# Designing a minibinder against a Nocardioides HEAT repeat protein

The target is a HEAT repeat domain-containing protein from Nocardioides sp. KC13.

Target sequence: MIATATELLGLLADESPESVRRIRHDTAPAEVWLEVLQRAPEHADTVALNKALPLTVLRVLAKSEDSRVRFAVVQKKRLSSDLLTQLATDPDEGIRLAVAEHRNTAQSTLRTLATDSWDRVRDAAERRLEDKSGS

Starting binder: MSLVAFIFKNSDEDMAILILRKVLNALSEKATPDERVDYFDYFKKEISKQLGISEDDFSNLFDPDDDDD

Predicted starting complex, target first:
């Protein structure tokens, strides 16, 4: 468990194999993650690798100006359907595609994505609507 | 030997995933939307192969082991 923002910032600066293992696997209180993202937003992409991020932290990362950070968020399985609906209107078409493929995306959101400007997003949404109706 | 295989040979899993995230981000920076999807799919396939997991389980690399919560 990572207990403080200072400890987490130390791991992010170090990037030794041990530090990277801890960054990816350790839990921390949501306020620790949020303080680090405020103090050192350049580490957001690396923070997104952590497997145990609380949903409150994922919501902050999903609002990042960096599409790479937002794309990392949408790869997470544990996203709420309302966060996925927010990401369904993302300017990045790769993020919208990932939303169309996500297991937790609401059916109404998939119907909207079925009218997306990009054919890959439309096709993925249509396949997901067929899968949801069959499950 | 592929780049993905080389990185896994020379790094533990945690470090390999960090490095490959950075490589994918760099490749995708100048890519078209179709190319970015193809690059991601290639990396997903190759990483899954190195780890001995199915591509359907690839997302487990970014989530806790328990799906319930």

All structures and binding outcomes here are computed predictions, not experimental measurements.

Design 1. Once p.Val37Ala and p.Asp41His are made in binder helix 3, the predicted interaction is strengthened. Alanine gives up most of valine's packing against target Leu97, Trp118 and Arg120, while histidine replaces an unengaged aspartate and hydrogen-bonds to target Glu101. A donor probably suits that acidic neighbor better, though neither change is tested alone. This becomes the parent sequence.

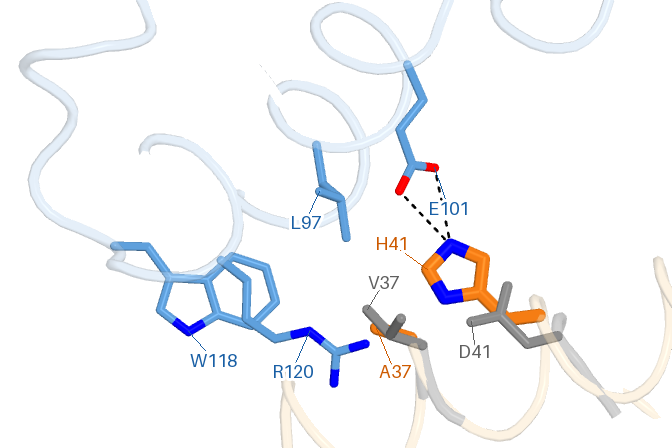
The p.Val37Ala and p.Asp41His changes beside target Leu97, Glu101, Trp118 and Arg120, with old side chains gray, new ones orange and target residues blue. Throughout, dashed lines are the polar contacts of just the one model drawn; the text counts only contacts that most of the models share.

Design 2. When p.Glu13Arg and p.Phe62Leu are modeled, the complex is greatly destabilized. Reversing the charge removes a salt bridge to target Arg24. Leucine keeps neither phenylalanine's packing against target Leu49, Gln75 and Lys76 nor its backbone hydrogen bond to that lysine, so two parts of the interface suffer together.

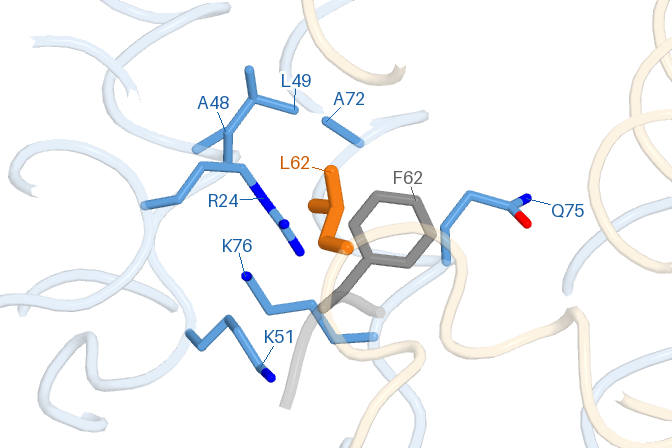
The p.Phe62Leu change among target Leu49, Gln75 and Lys76.

Design 3. What p.Asp56Glu and p.Phe58Val produce in helix 4 is much weaker predicted binding. Position 56 loses its backbone hydrogen bond to target Arg103, and position 58 its glancing contact with target Gln75. Binder Phe62 also leaves that glutamine, suggesting that the helix sits differently.

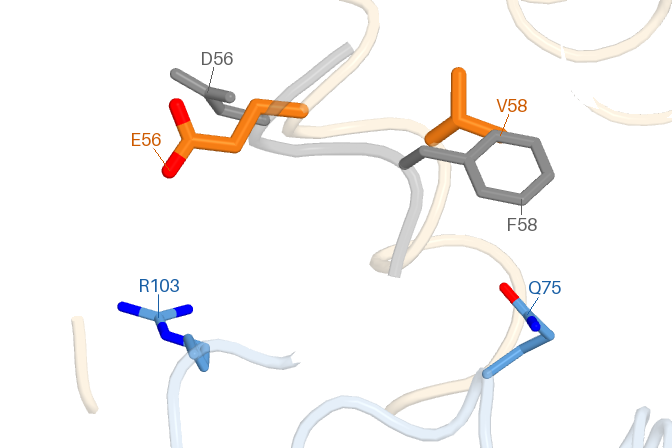
The p.Asp56Glu and p.Phe58Val changes near target Gln75 and Arg103.

Design 4. For p.Glu13Asp with p.Asp38Val, the computed binding verdict is strongly unfavorable. The original acids pair with target Arg24 and Arg120, respectively. Shortening one and removing the other could break both bridges, but no reliable bound structure emerges to confirm it.

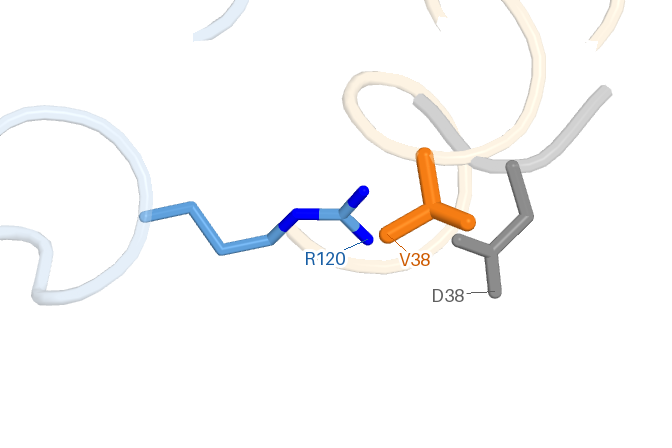
The p.Asp38Val change by target Arg120, with the variant laid onto the parent's pose.

Design 5. Once p.Ser59Pro and p.Asp63Ser are made, the predicted interaction is severely undermined. Proline loses serine's contact with target Lys77 and, lacking an amide hydrogen, may distort helix 4. Binder Ser63 hydrogen-bonds to target Lys76, whereas aspartate reaches the backbone of target Lys77 and Arg78. This pair cannot tell us which change does the damage.

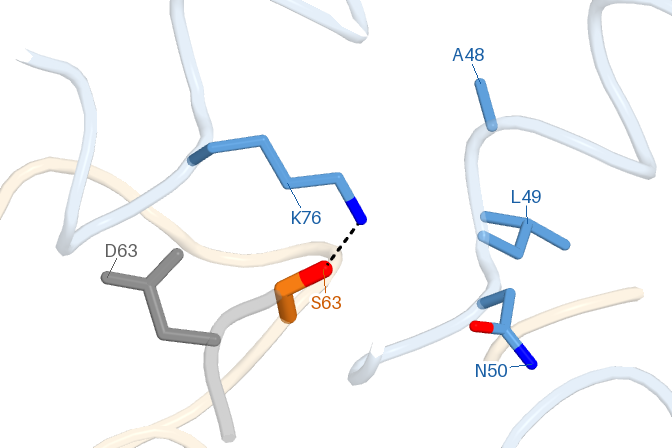
The p.Asp63Ser change near target Asn50 and Lys76, with the old binder laid onto the new pose.

Design 6. When p.Glu13Ala and p.Asp56Lys are modeled, the complex is destabilized. Alanine cannot form the salt bridge to target Arg24, and position 56 again loses its backbone hydrogen bond to target Arg103. Binder Ile17 comes to rest against target Arg24, evidently without making up the difference.

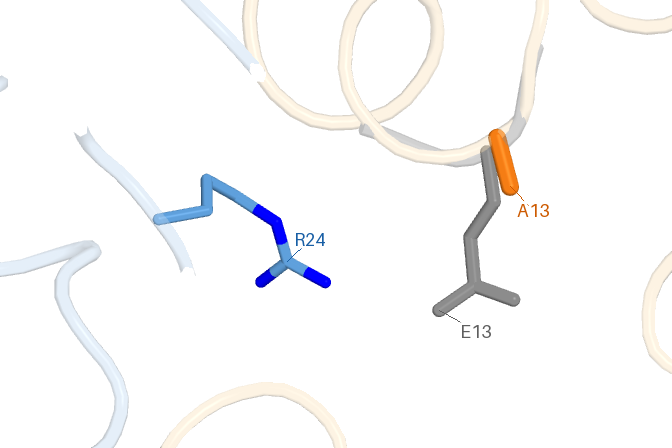
The p.Glu13Ala change beside target Arg24.

Design 7. What p.Asp38Glu and p.Asp63Glu produce is far weaker predicted binding. In the parent sequence, these aspartates engage target Arg120 and the backbone of target Lys77 and Arg78, respectively. Charge is conserved, so side-chain length may matter, although the variant's placement is too uncertain to interpret.

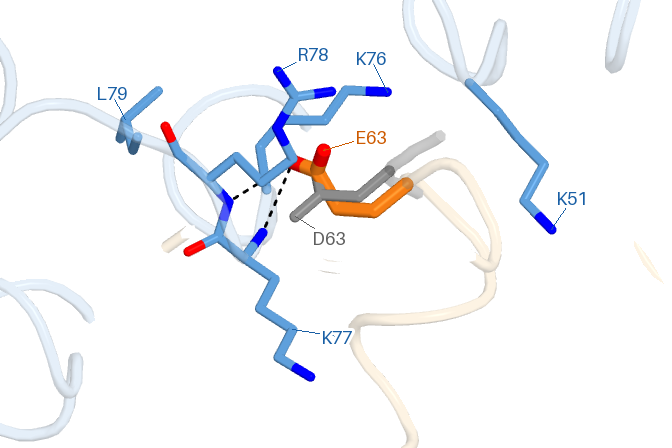
The p.Asp63Glu change near target Lys76, Lys77 and Arg78.

Design 8. For p.Asn60Trp with p.Pro64Tyr, the predicted verdict is very unfavorable. Tryptophan trades a hydrogen bond to target Lys77 for packing against target Gln75, while tyrosine keeps proline's contact with target Lys51. Despite new polar contacts nearby, binder Leu61 loses its backbone bond to target Arg24 and binder Phe62 leaves target Gln75, perhaps displaced by the added bulk.

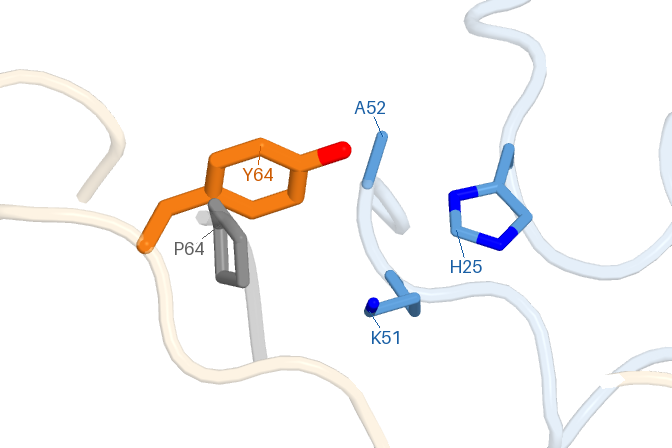
The p.Pro64Tyr change by target His25, Lys51 and Ala52.

Design 9. Once p.Met15Tyr and p.Asp34Phe are made, the computed interaction is badly undermined. The parent's methionine lies against target Pro17 and Val20, and its aspartate pairs with target Arg120. Phenylalanine cannot supply that charge, but without a dependable model of the complex the cause stays open.

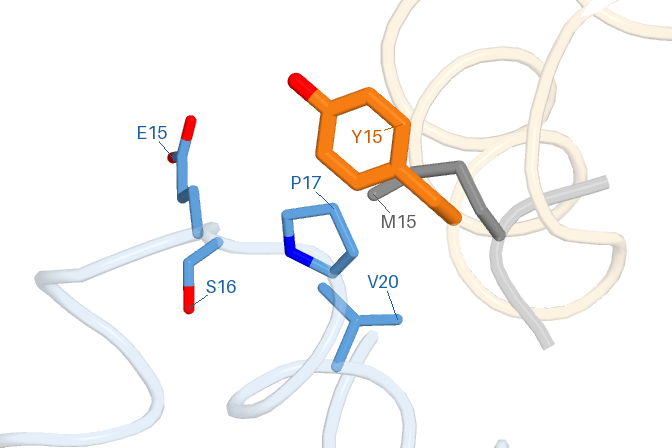
The p.Met15Tyr change beside target Pro17 and Val20.

Design 10. When p.Asn25Met and p.Phe40Met are modeled, the complex is sharply destabilized. Binder Met25 still touches target Asp45 and Arg68 but cannot donate asparagine's hydrogen bond to the acid. Binder Met40 keeps target Phe71 but loses target Gln75, and the bond from binder His41 to target Glu101 disappears. Methionine seems to preserve proximity without the specific fit.

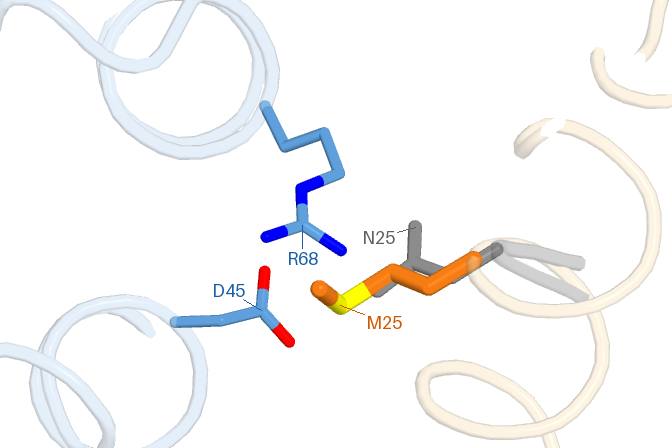
The p.Asn25Met change beside target Asp45 and Arg68.

Design 11. What p.Asp12Pro and p.Leu61Arg produce is much weaker modeled binding. Proline makes fuller contact with target Pro17, but position 61 loses its backbone hydrogen bond to target Arg24 and only grazes target Lys51. Binder Phe62 loses contacts too. An added positive charge plausibly sits poorly beside this basic patch.

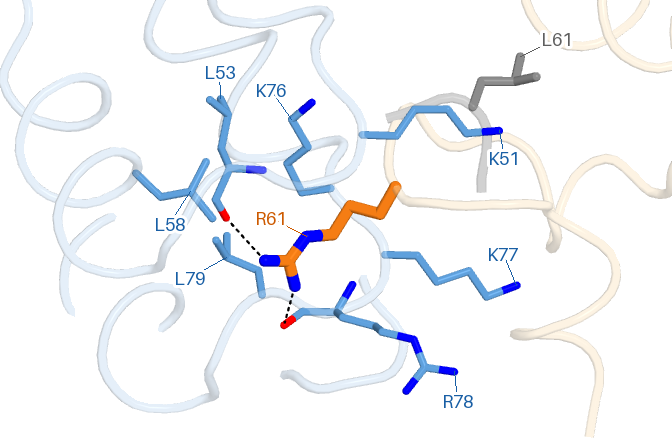
The p.Leu61Arg change near target Lys51, Lys76 and Arg78, with the old binder laid onto the new pose.

Design 12. For p.Met15Leu with p.Phe58Ile, the computed verdict is strongly unfavorable. Leucine only brushes target Pro17 and Val20, perhaps lacking methionine's reach. Position 58 swaps a marginal contact with target Gln75 for one with target Arg103, while binder Leu61 and Phe62 both lose their backbone hydrogen bonds to the target.

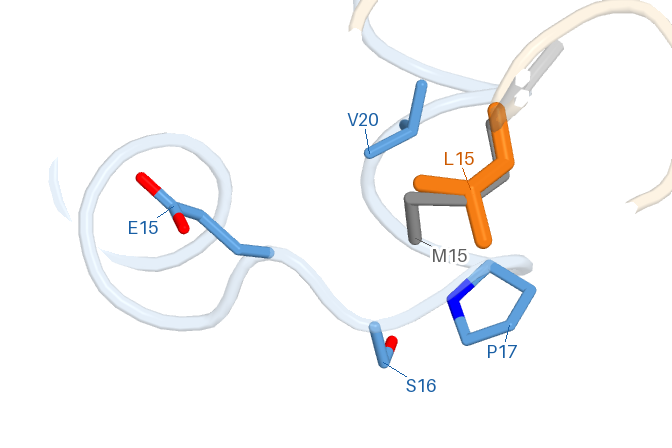
The p.Met15Leu change beside target Pro17 and Val20.

Design 13. Once p.Asp63Ser and p.Asp69Gln are made in the binder's tail, the predicted interaction is strengthened. Serine keeps the hydrogen bond to the backbone of target Lys77, although the tail releases target Arg78. Position 69 has no lasting contact before or after, so the contacts do not explain the gain. Serine's acceptance here points to proline as the likelier problem in design 5. Both changes enter the parent sequence.

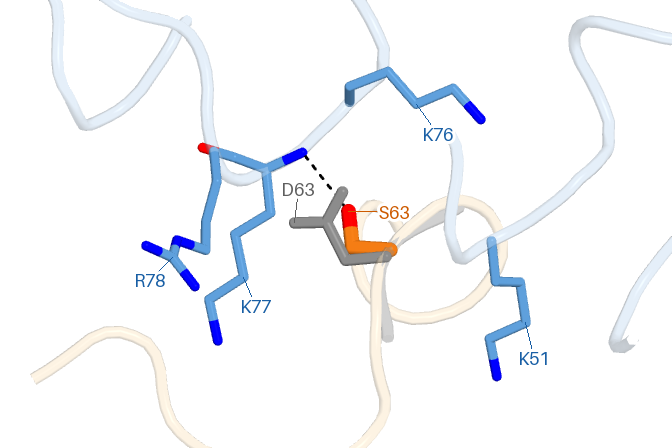
The p.Asp63Ser change among target Lys51, Lys76, Lys77 and Arg78.

Design 14. When p.Pro33Gly and p.Asp34Glu are modeled, the complex is greatly destabilized. Glycine loses proline's packing against target Glu93 and Trp118. Binder Glu34 contacts those two residues instead, abandoning aspartate's salt bridge and backbone hydrogen bond to target Arg120. The start of helix 3 appears to slip.

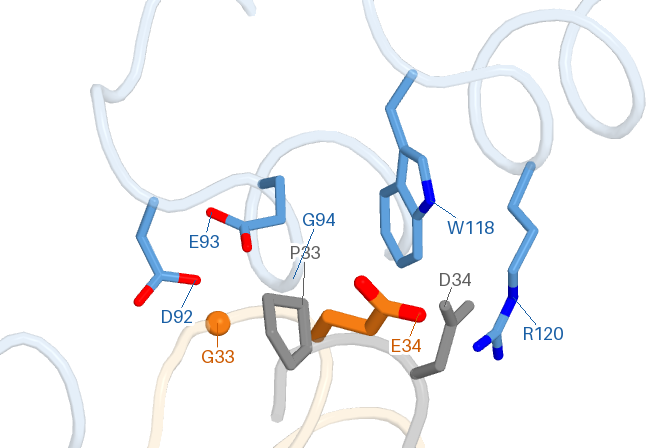
The p.Pro33Gly and p.Asp34Glu changes near target Glu93, Trp118 and Arg120.

Design 15. What p.Asn25Phe and p.Pro33Gly produce is far weaker predicted binding. They remove the amide that bonds to target Asp45 and the ring that rests on target Trp118. Either loss could matter, but the binder cannot be placed with confidence.

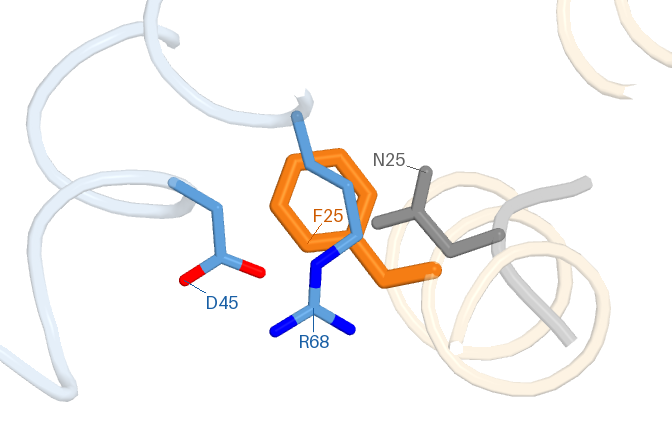
The p.Asn25Phe change beside target Asp45 and Arg68.

Design 16. For p.Pro33Gly with p.Arg36Met, the predicted verdict is very unfavorable. No trustworthy binding geometry emerges, and binder Arg36 has no persistent target contact in the parent sequence. Suspicion falls on the glycine, shared with the previous two designs, which sacrifices rigidity along with packing against target Glu93 and Trp118, though it is never isolated.

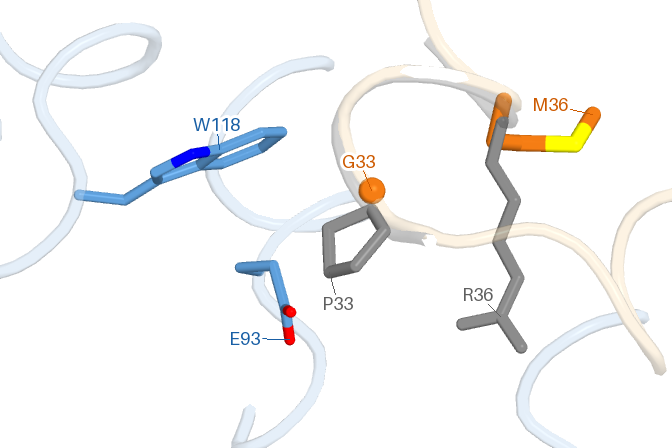
The p.Pro33Gly and p.Arg36Met changes near target Glu93 and Trp118, with the variant laid onto the parent's pose.

Design 17. Once p.Met15Phe and p.Leu61Trp are made, the modeled interaction is severely undermined. Both positions keep their contacts, and phenylalanine adds target Ser16. The losses lie along helix 2, where binder Glu13, Asp14 and Leu18 let go of target Arg24, Val20 and Leu49, respectively. The larger rings may push that helix out of position.

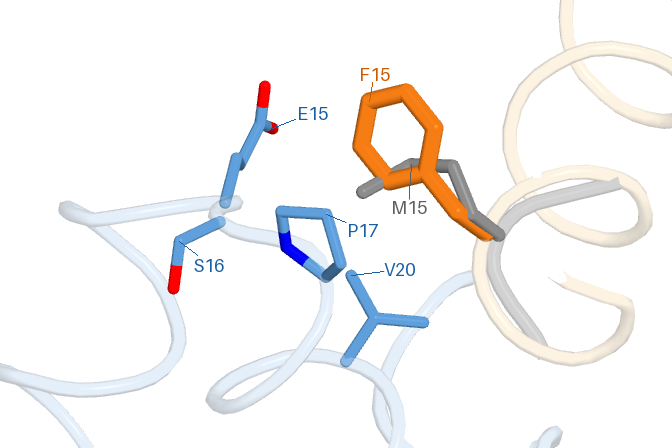
The p.Met15Phe change beside target Ser16, Pro17 and Val20.

Design 18. When p.Phe58Leu and p.Ser63Lys are modeled, the complex is sharply destabilized. Leucine loses the light contact with target Gln75. Lysine gives up serine's bond to the backbone of target Lys77 and lies against target Lys51, where like charges may repel. Binder Glu13 and Leu18 also lose contacts, suggesting a wider shift.

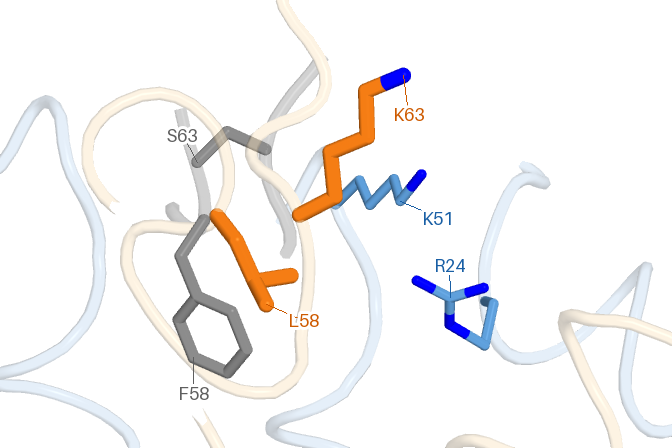
The p.Phe58Leu and p.Ser63Lys changes with target Arg24 and Lys51, the old binder laid onto the new pose.

Design 19. What p.Glu13Leu and p.Pro64Ser produce is essentially unaltered predicted binding. Leucine forfeits the salt bridge to target Arg24. Serine adds hydrogen bonds to the backbone of target Lys51, while binder Asp65 loses its bridge to that lysine. Gains and losses may cancel, so the binder's Glu13 bridge looks dispensable in this setting. The parent sequence stays as it is.

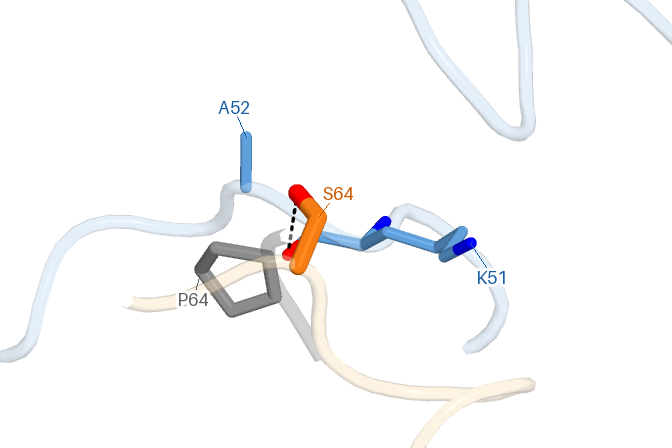
The p.Pro64Ser change beside target Lys51 and Ala52.

The best predicted binder is design 13, carrying p.Val37Ala, p.Asp41His, p.Asp63Ser and p.Asp69Gln: MSLVAFIFKNSDEDMAILILRKVLNALSEKATPDERADYFHYFKKEISKQLGISEDDFSNLFSPDDDDQ

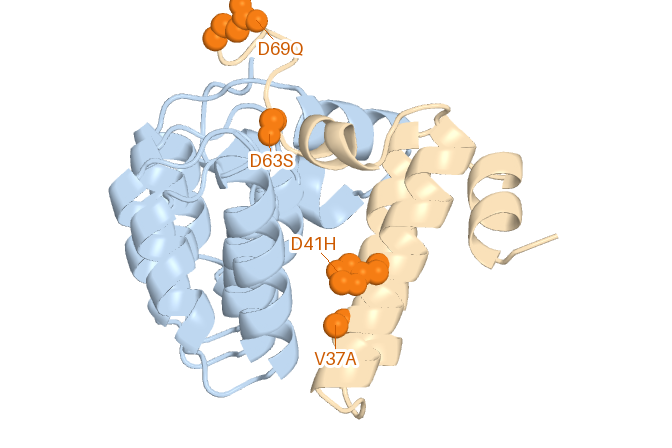
The whole final complex, with the target pale blue, the binder pale orange and side chains that differ from the start as orange spheres.

Because the changes come in pairs, preferences at single positions are inferences. In helix 2, the predictions favor flexible Met15 against target Pro17 and Val20, and the Asn25 amide at target Asp45. Binder Asp14, Leu18 and Arg21 also carry this surface but are never varied. In helix 3, they favor rigid Pro33 against target Trp118, the short acids Asp34 and Asp38 at target Arg120, aromatic Phe40 against target Phe71 and Gln75, and small Ala37 together with His41, which reaches target Glu101.

In helix 4 and the tail, the predictions favor keeping binder Phe58, the backbone bonds of Leu61 and Phe62, and the latter's aromatic packing, followed by a small polar residue at position 63 for the backbone of target Lys77. They argue against positive charges facing the target's basic patches, glycine at binder position 33, proline at 59, and extra bulk at 15, 60 or 61.